# Fitting a nanobody to a tryptophan repeat protein

This site asks a binder to handle charge, hydrophobic surface and backbone hydrogen bonding in one small area. The target, a tryptophan repeat gene family protein from Psylliodes chrysocephalus, presents acidic side chains with basic ones nearby, a leucine and tyrosine patch, and an adjoining loop. The sequence shown may be a single domain of the protein.

Target sequence: MSCQNVWNQISISPVITEEFIIFFQQEVNWDLICRYQKLSLDFMRTYLNRVNWSVVSKYQVLSEKFIDEFKENLDWEYICKYQKLSRDFMKNHKGYLHEDNVELYQYINDDFLAEIRN

Starting nanobody (VHH), 124 residues: QVQLQESGGGLVQAGGSLRLSCAASGRTSSLSAMGWFRQAPGKEREFVAAVRLDDGKTYYADSVKGRFTISRDNAKNTVFLQMNSLKPEDTAVYYCAGRGSYGGLVYPEAWAYWGKGTQVTVSS

Here is the predicted structure of the unmutated complex.
Amino acid sequence: MSCQNVWNQISISPVITEEFIIFFQQEVNWDLICRYQKLSLDFMRTYLNRVNWSVVSKYQVLSEKFIDEFKENLDWEYICKYQKLSRDFMKNHKGYLHEDNVELYQYINDDFLAEIRN
Amino acid sequence: QVQLQESGGGLVQAGGSLRLSCAASGRTSSLSAMGWFRQAPGKEREFVAAVRLDDGKTYYADSVKGRFTISRDNAKNTVFLQMNSLKPEDTAVYYCAGRGSYGGLVYPEAWAYWGKGTQVTVSS
Repeated sequence: MSCQNVWNQISISPVITEEFIIFFQQEVNWDLICRYQKLSLDFMRTYLNRVNWSVVSKYQVLSEKFIDEFKENLDWEYICKYQKLSRDFMKNHKGYLHEDNVELYQYINDDFLAEIRN
Repeated sequence: QVQLQESGGGLVQAGGSLRLSCAASGRTSSLSAMGWFRQAPGKEREFVAAVRLDDGKTYYADSVKGRFTISRDNAKNTVFLQMNSLKPEDTAVYYCAGRGSYGGLVYPEAWAYWGKGTQVTVSS
């Protein structure tokens, strides 16, 4: 097994901690970490230059405050598809929204869709 | 009150095609969208495709993109689902649905009106 294959298997392991990831941050596969590990918001904030923001947008559970803080880093197609957004939050972020995914995946009505399109 | 009637289901070999139709009757002016869901045995009803009746915009589940096409007639009373390149995993009862007032299109609770369903079986 190659050295990288070992670190890929470690990166998807359900038993590693954030402290383990920090200690081995040069070795772990950060894409797999972002996909398979449940990461705290403070951890992702601290390691903002390590995390894959597209993978984070898809696979991590994010608060609206965190989404607003990192709105320029996040992938809004995935945010609108995979994160639960309140109507007020979406109104305040009209320029970021992916309209098709909002219509498909968010809890909204036709009057609200007309409002955010304009 | 809206009534929905599906037709066009049947048995087809993998790689084949079927075209489903759904006729809407009653107070059809209250519908903002029509769509298709499907339910395989032992599974929950899942979104397949939808079309908005005002502008004709279409939406597809990832699993059917590029293979299925939803369309409507000019009278907006009938929608169609053209299903190409069918796979055994497409086997399900297909339900026509009419949009309710609230919720995302992929969620069954967003849909107020339902047909009785038509069986599609794809053999290997």

Numbering runs sequentially along each chain, not by an antibody scheme. All structures and outcomes here come from computed interfaces, with no affinity measured.

In the starting model, binder CDR3 residues 103 to 106 pair backbone to backbone with the target stretch from Glu103 to Ile108. In CDR2, binder Arg52 and Lys57 form salt bridges with target Glu103 and Asp100, respectively. Binder Ser32 and Arg99 engage target Asp110. Each candidate is made from, and compared with, the parent sequence, meaning the best design so far. Replacements are always in the binder.

## Leucine 105 to proline

Changing leucine 105 to proline in CDR3 makes predicted binding much weaker. The leucine rests against target Glu103 and Leu104 and forms backbone hydrogen bonds with them, whereas the candidate has no reliable bound model. Proline lacks an amide hydrogen and restricts the backbone, which probably disrupts this pairing. The parent sequence stands.

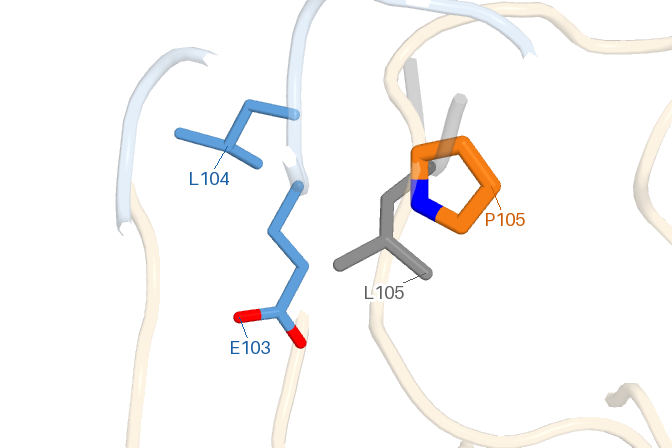
Leucine 105 to proline beside target Glu103 and Leu104, with the old side chain gray, the new one orange and target residues blue. Only one of the repeated predictions is pictured each time, with dashes for its possible hydrogen bonds; the text goes by what most predictions agree on, which may be fewer bonds.

## Tyrosine 107 to phenylalanine

With tyrosine 107 to phenylalanine in CDR3, predicted binding is essentially unchanged. The hydrogen bond to the backbone of target Tyr105 disappears, but the ring still lies against that residue. The hydroxyl therefore seems to add little. With no gain, the parent sequence keeps tyrosine.

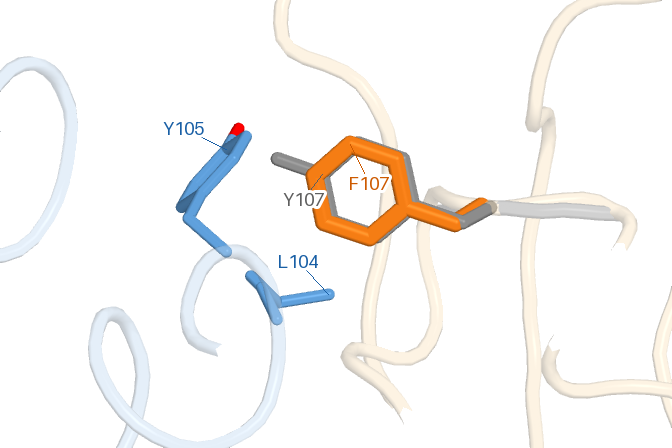
Tyrosine 107 to phenylalanine, with target Leu104 and Tyr105.

## Glycine 103 to methionine

Glycine 103 to methionine, also in CDR3, is expected to reduce affinity sharply. The glycine backbone bonds to that of target Ile108, and with methionine the complex cannot be modelled with confidence. There may be no room for a side chain, or the loop may need a conformation that glycine adopts easily. Glycine stays.

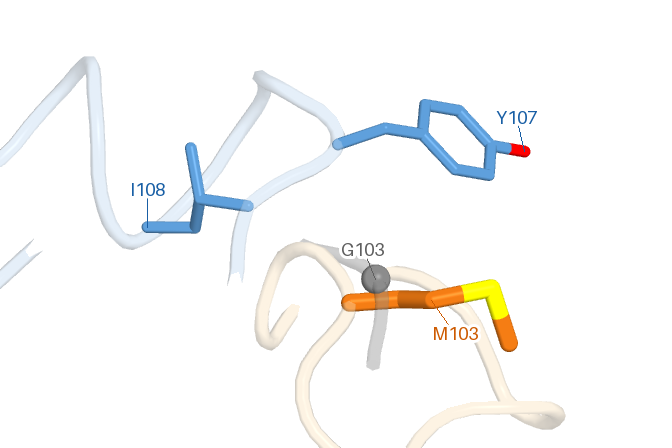
Glycine 103 to methionine, near target Tyr107 and Ile108.

## Tyrosine 102 to tryptophan

Predicted binding is stronger when CDR3 changes tyrosine 102 to tryptophan. Tyrosine touches target Tyr107 and Asn109, and tryptophan extends this coverage to Arg87 and Ile108. The broader ring plausibly buries more surface and suits the neighboring arginine, evidently enough to offset the loss of binder Arg99's salt bridge to target Asp110. This candidate becomes the parent sequence.

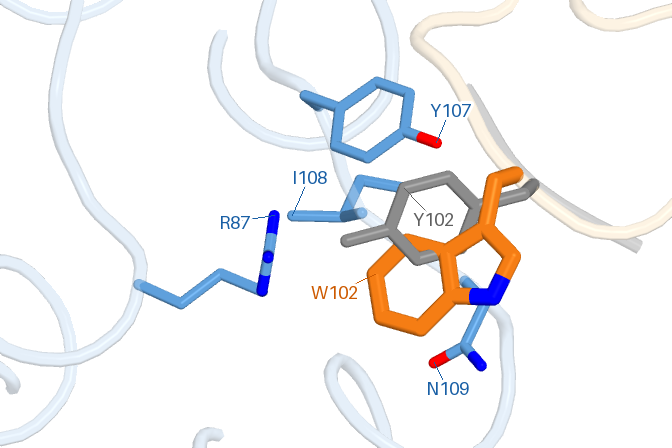
Tyrosine 102 to tryptophan among target Arg87, Tyr107, Ile108 and Asn109.

## Serine 32 to threonine, glycine 104 to leucine, valine 106 to tyrosine

This candidate combines serine 32 to threonine in CDR1 with glycine 104 to leucine and valine 106 to tyrosine in CDR3, and predicted binding is greatly reduced. Position 32 loses its hydrogen bond to target Asp110. The new leucine gains contact with target Gln106 and Tyr107, while the tyrosine gives up valine's side-chain contact with target Leu104.

Binder Trp102 also leaves target Arg87, Tyr107 and Asn109 for Asp110 and Leu113. Added bulk may be displacing the loop, though no single replacement can be blamed. None is kept.

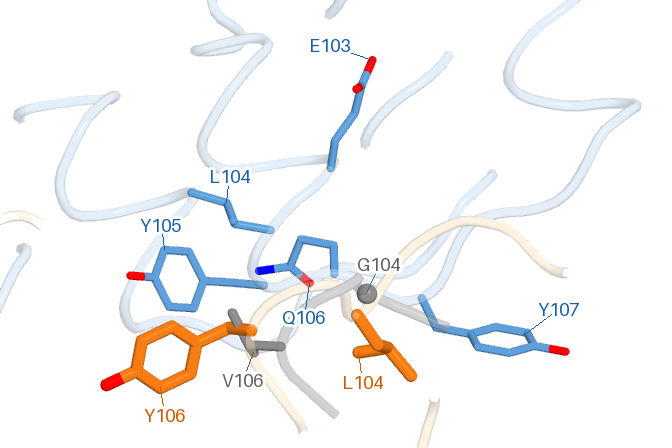
Glycine 104 to leucine and valine 106 to tyrosine along target Glu103 to Tyr107.

## Tyrosine 59 to histidine

In CDR2, tyrosine 59 to histidine is expected to enhance affinity. Histidine retains the hydrogen bond to target Glu103 and the packing against Glu103 and Leu104. It also reaches Asp100, which the tyrosine no longer touches in the parent sequence. A smaller, polar ring may fit better between these acidic residues. Histidine is carried forward.

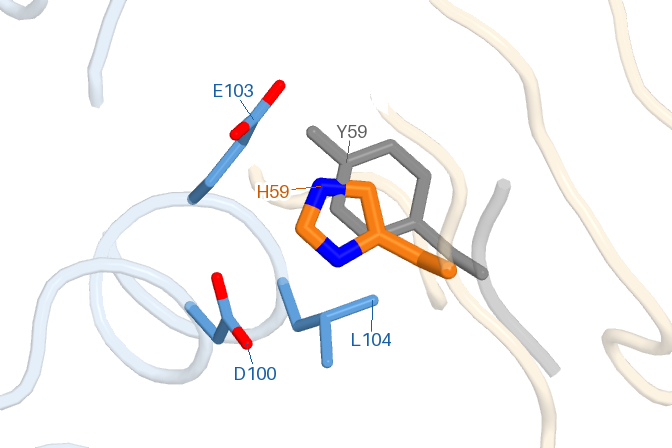
Tyrosine 59 to histidine beside target Asp100, Glu103 and Leu104.

## Valine 106 to leucine

For valine 106 to leucine in CDR3, predicted binding is far weaker. Local contacts do not explain this, since both residues bond to the backbone of target Leu104 and lie against Leu104 and Tyr105. Elsewhere, binder Trp102 trades target Arg87 for Glu103, and binder Ser32 loses target Asp110. Valine's compact, branched shape may help position the loop, and it is retained.

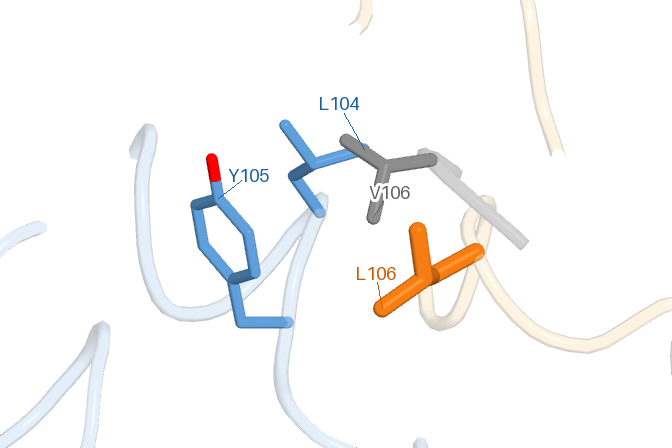
Valine 106 to leucine against target Leu104 and Tyr105.

## Arginine 99 to leucine

Predicted binding is reduced by arginine 99 to leucine in CDR3. The arginine now only grazes target Ile108, Asn109 and Asp110, and leucine makes no lasting contact. Binder Ser32 loses target Asp110, and binder Trp102 loses target Arg87. In this parent sequence, arginine may support its neighbors or supply useful charge near Asp110. The candidate is set aside.

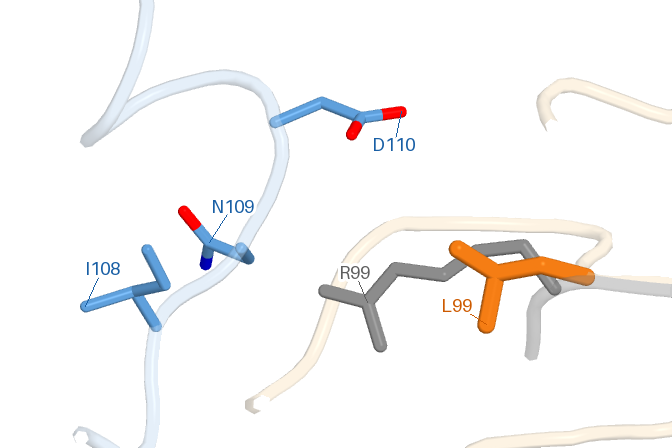
Arginine 99 to leucine, with target Ile108, Asn109 and Asp110.

## Serine 101 to leucine, glycine 103 to asparagine, glycine 104 to proline

Together in CDR3, serine 101 to leucine, glycine 103 to asparagine and glycine 104 to proline leave predicted binding much weaker. In the parent sequence, the serine brushes target Ile108 and Asn109, and the glycines bond to the backbone of target Ile108 and Gln106. The candidate yields no dependable complex. Losing both glycines probably disturbs the pairing, although the individual effects cannot be separated. Nothing is carried forward.

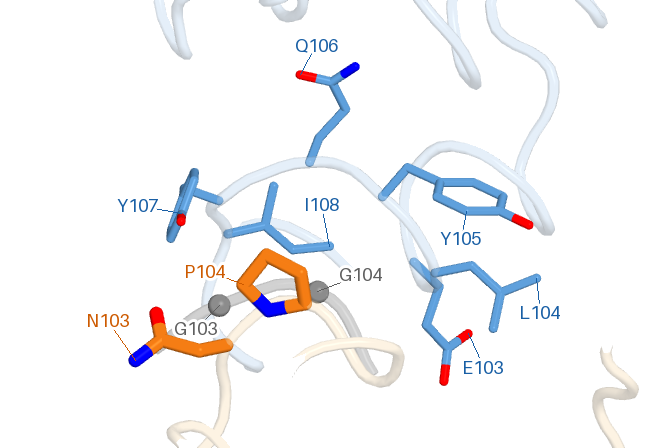
Glycine 103 to asparagine and glycine 104 to proline along target Glu103 to Ile108.

## Arginine 52 to proline

A large drop in affinity is expected from arginine 52 to proline in CDR2. Arginine forms a salt bridge with target Glu103, although it sits near the like charge of target Arg117. Proline has no sustained contact with the target. Any relief from repulsion seems outweighed by the lost bridge or by distortion of CDR2, so arginine remains.

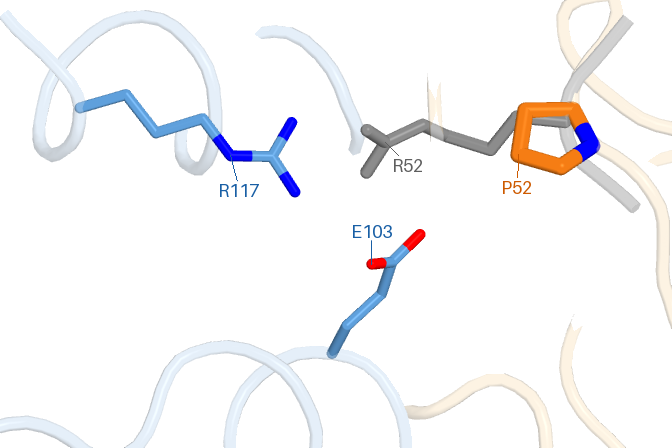
Arginine 52 to proline, near target Glu103 and Arg117.

## Serine 101 to glycine

With serine 101 to glycine in CDR3, predicted binding is weaker. The serine's slight contact with target Ile108 and Asn109 vanishes, and the binder shifts on the target. Binder Ser32, Arg52 and Trp102 lose target Asp110, Glu103 and Arg87, respectively, while binder Lys57 gains salt bridges. Glycine may make the loop too flexible at this point. The parent sequence keeps serine.

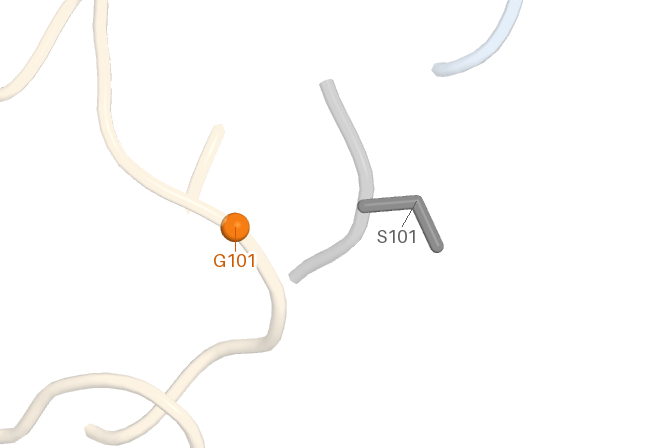
Serine 101 to glycine, with the old binder overlaid on the new pose and no target residue near enough to draw.

## Glycine 104 to phenylalanine

Glycine 104 to phenylalanine in CDR3 greatly reduces predicted binding. The ring meets target Tyr107, Ile108 and Asn109, but the backbone bond switches from target Gln106 to Glu103. Binder Arg52 loses its salt bridge to target Glu103, which binder Trp102 now contacts. The new packing seems to come at the cost of the loop's alignment, and glycine stays.

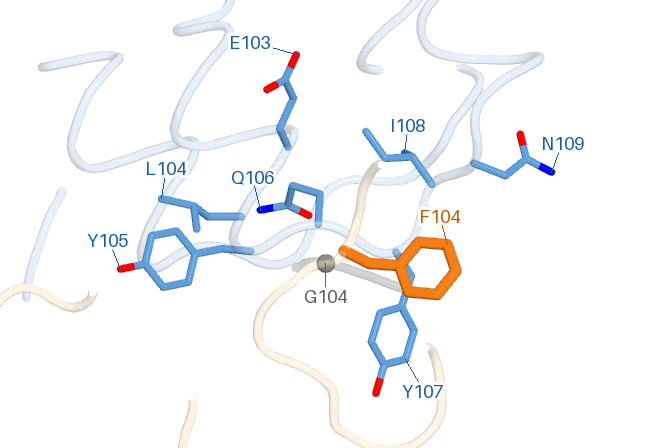
Glycine 104 to phenylalanine along target Glu103 to Asn109.

## Aspartate 54 to serine, aspartate 55 to threonine, arginine 99 to leucine

When aspartate 54 to serine and aspartate 55 to threonine in CDR2 accompany arginine 99 to leucine in CDR3, predicted binding is improved. Neither aspartate has a stable target contact. The new serine hydrogen-bonds to target Asp110, the threonine lightly touches target Arg117, and the leucine stays clear of the target.

Binder Arg52 adds a salt bridge to target Asp110, lies against Leu113 and moves clear of Arg117, while binder Lys57 gains target Glu99. Binder Ser32 loses target Asp110, and framework Asp62 loses its bridge to target Lys81.

Removing negative charge plausibly lets CDR2 approach the acidic surface. Because the leucine alone is unfavorable, the CDR2 pair probably drives the gain, but neither member is tested separately. All three replacements enter the parent sequence.

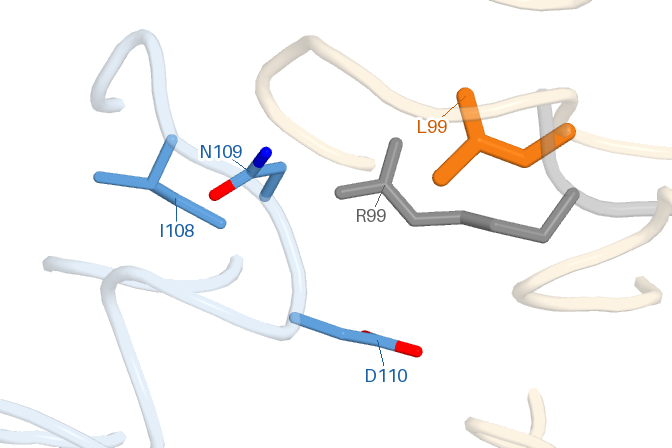
Arginine 99 to leucine, shown with target Ile108, Asn109 and Asp110.

## Arginine 52 to tyrosine, lysine 57 to tyrosine, tryptophan 102 to methionine

Predicted binding is far weaker with arginine 52 to tyrosine and lysine 57 to tyrosine in CDR2, plus tryptophan 102 to methionine in CDR3. The candidate removes the charges that pair with target Glu99, Asp100, Glu103 and Asp110, along with the ring covering target Arg87 and Tyr107 to Asn109. No convincing bound arrangement emerges. Either loss could be responsible, and the parent sequence is retained.

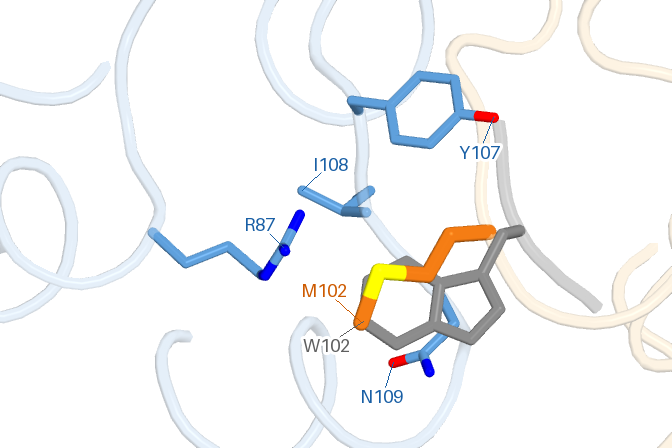
Tryptophan 102 to methionine among target Arg87, Tyr107, Ile108 and Asn109.

## Lysine 57 to leucine, valine 106 to glutamate, tyrosine 107 to arginine

Lysine 57 to leucine in CDR2, with valine 106 to glutamate and tyrosine 107 to arginine in CDR3, is expected to reduce affinity substantially. Leucine cannot form the lysine's salt bridges to target Glu99, Asp100 and Glu103, and binder His59 loses target Asp100. Both CDR3 positions keep their contacts, and the glutamate adds a hydrogen bond to target Tyr105. The lost bridges and the cost of placing charges on a hydrophobic patch are both possible causes. The candidate is dropped.

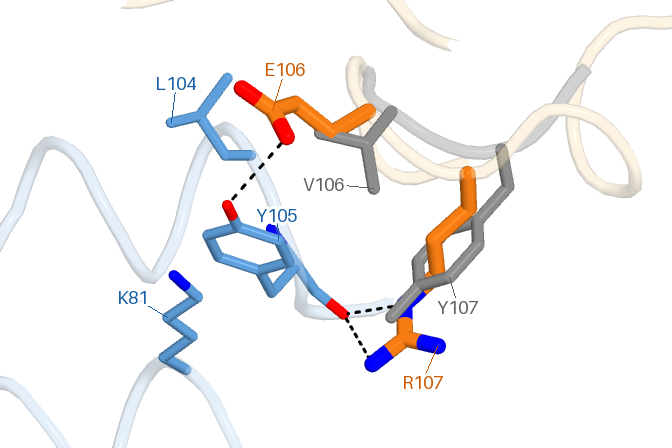
Valine 106 to glutamate and tyrosine 107 to arginine, with target Lys81, Leu104 and Tyr105.

## Arginine 52 to histidine, tryptophan 102 to tyrosine, tyrosine 107 to phenylalanine

Combining arginine 52 to histidine in CDR2 with tryptophan 102 to tyrosine and tyrosine 107 to phenylalanine in CDR3 makes predicted binding much weaker. Histidine offers a hydrogen bond to target Glu103 in place of arginine's salt bridges, and binder Ser54 loses target Asp110. The new tyrosine only skims target Ile108 and Asp110, while phenylalanine lies along target Tyr105 to Tyr107. Phenylalanine alone is neutral in an earlier background, so the other two are likelier causes. The parent sequence stands.

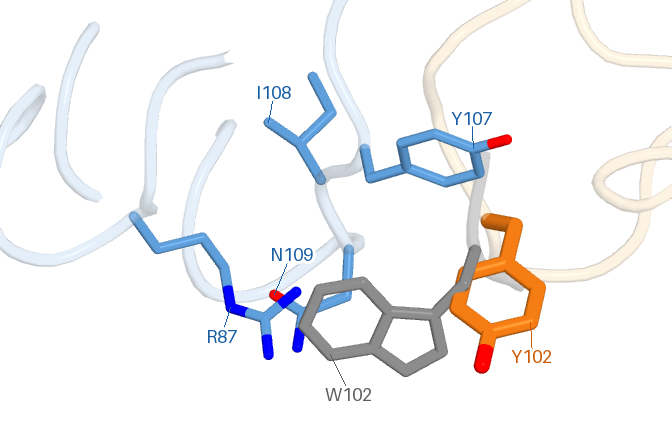
Tryptophan 102 to tyrosine beside target Arg87, Tyr107, Ile108 and Asn109.

## Histidine 59 to tyrosine, tryptophan 102 to tyrosine, leucine 105 to tyrosine

With histidine 59 to tyrosine in CDR2, and tryptophan 102 to tyrosine and leucine 105 to tyrosine in CDR3, predicted binding is sharply reduced. Position 59 keeps its hydrogen bond to target Glu103 but loses packing against Asp100 and Glu103. Position 102 retains only faint contact with target Ile108 and Asn109. Position 105 preserves its backbone bonds, but its side chain leaves target Glu103. Two of these replacements reverse earlier gains, so the effect of the third is uncertain. None is adopted.

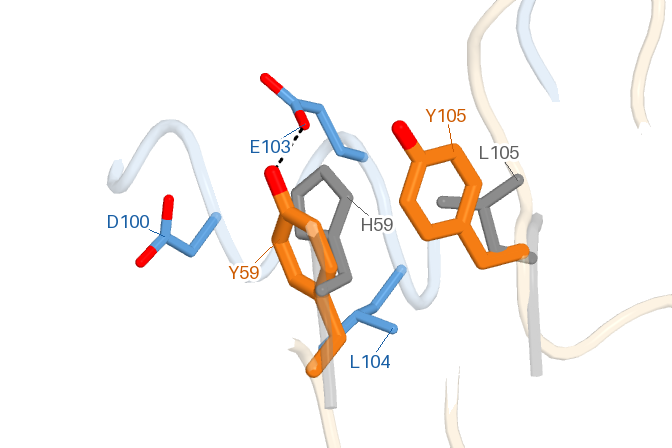
Histidine 59 to tyrosine and leucine 105 to tyrosine beside target Asp100, Glu103 and Leu104.

## The resulting design and what the target asks for

The best design overall carries aspartate 54 to serine, aspartate 55 to threonine, tyrosine 59 to histidine, arginine 99 to leucine and tyrosine 102 to tryptophan. Its predicted binding is much stronger than that of the starting nanobody, and its interface is modelled with confidence.

Final sequence: QVQLQESGGGLVQAGGSLRLSCAASGRTSSLSAMGWFRQAPGKEREFVAAVRLSTGKTHYADSVKGRFTISRDNAKNTVFLQMNSLKPEDTAVYYCAGLGSWGGLVYPEAWAYWGKGTQVTVSS

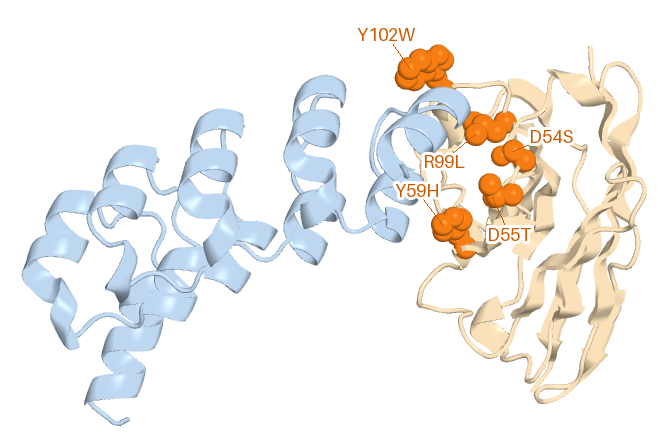
The whole final complex, with the target pale blue, the binder pale orange and side chains that differ from the start as orange spheres.

The predictions favor a CDR3 that pairs closely with the target backbone from Glu103 to Ile108, using binder Gly103, Gly104, Leu105 and Val106. Binder Leu105 and Val106, with framework Phe47, also cover target Leu104. Tryptophan is favored at binder position 102 to span target Arg87 and the adjoining loop. At binder position 107, either tyrosine or phenylalanine suits target Tyr105.

Opposite the target's acidic residues, the predictions favor a positive and polar CDR2: Arg52, Lys57, the compact ring of His59, and neutral hydroxyl side chains at 54 and 55. The support for Lys57, Ser54 and Thr55 comes only from combined replacements, and leucine at 99 is accepted only alongside the latter two.

The predictions disfavor proline at binder positions 52 and 105, added bulk at 103, 104 and 106, glycine at 101, and loss of the positive charges in CDR2. On this target, a new contact is unlikely to pay off if it disturbs the way CDR3 lies along the backbone.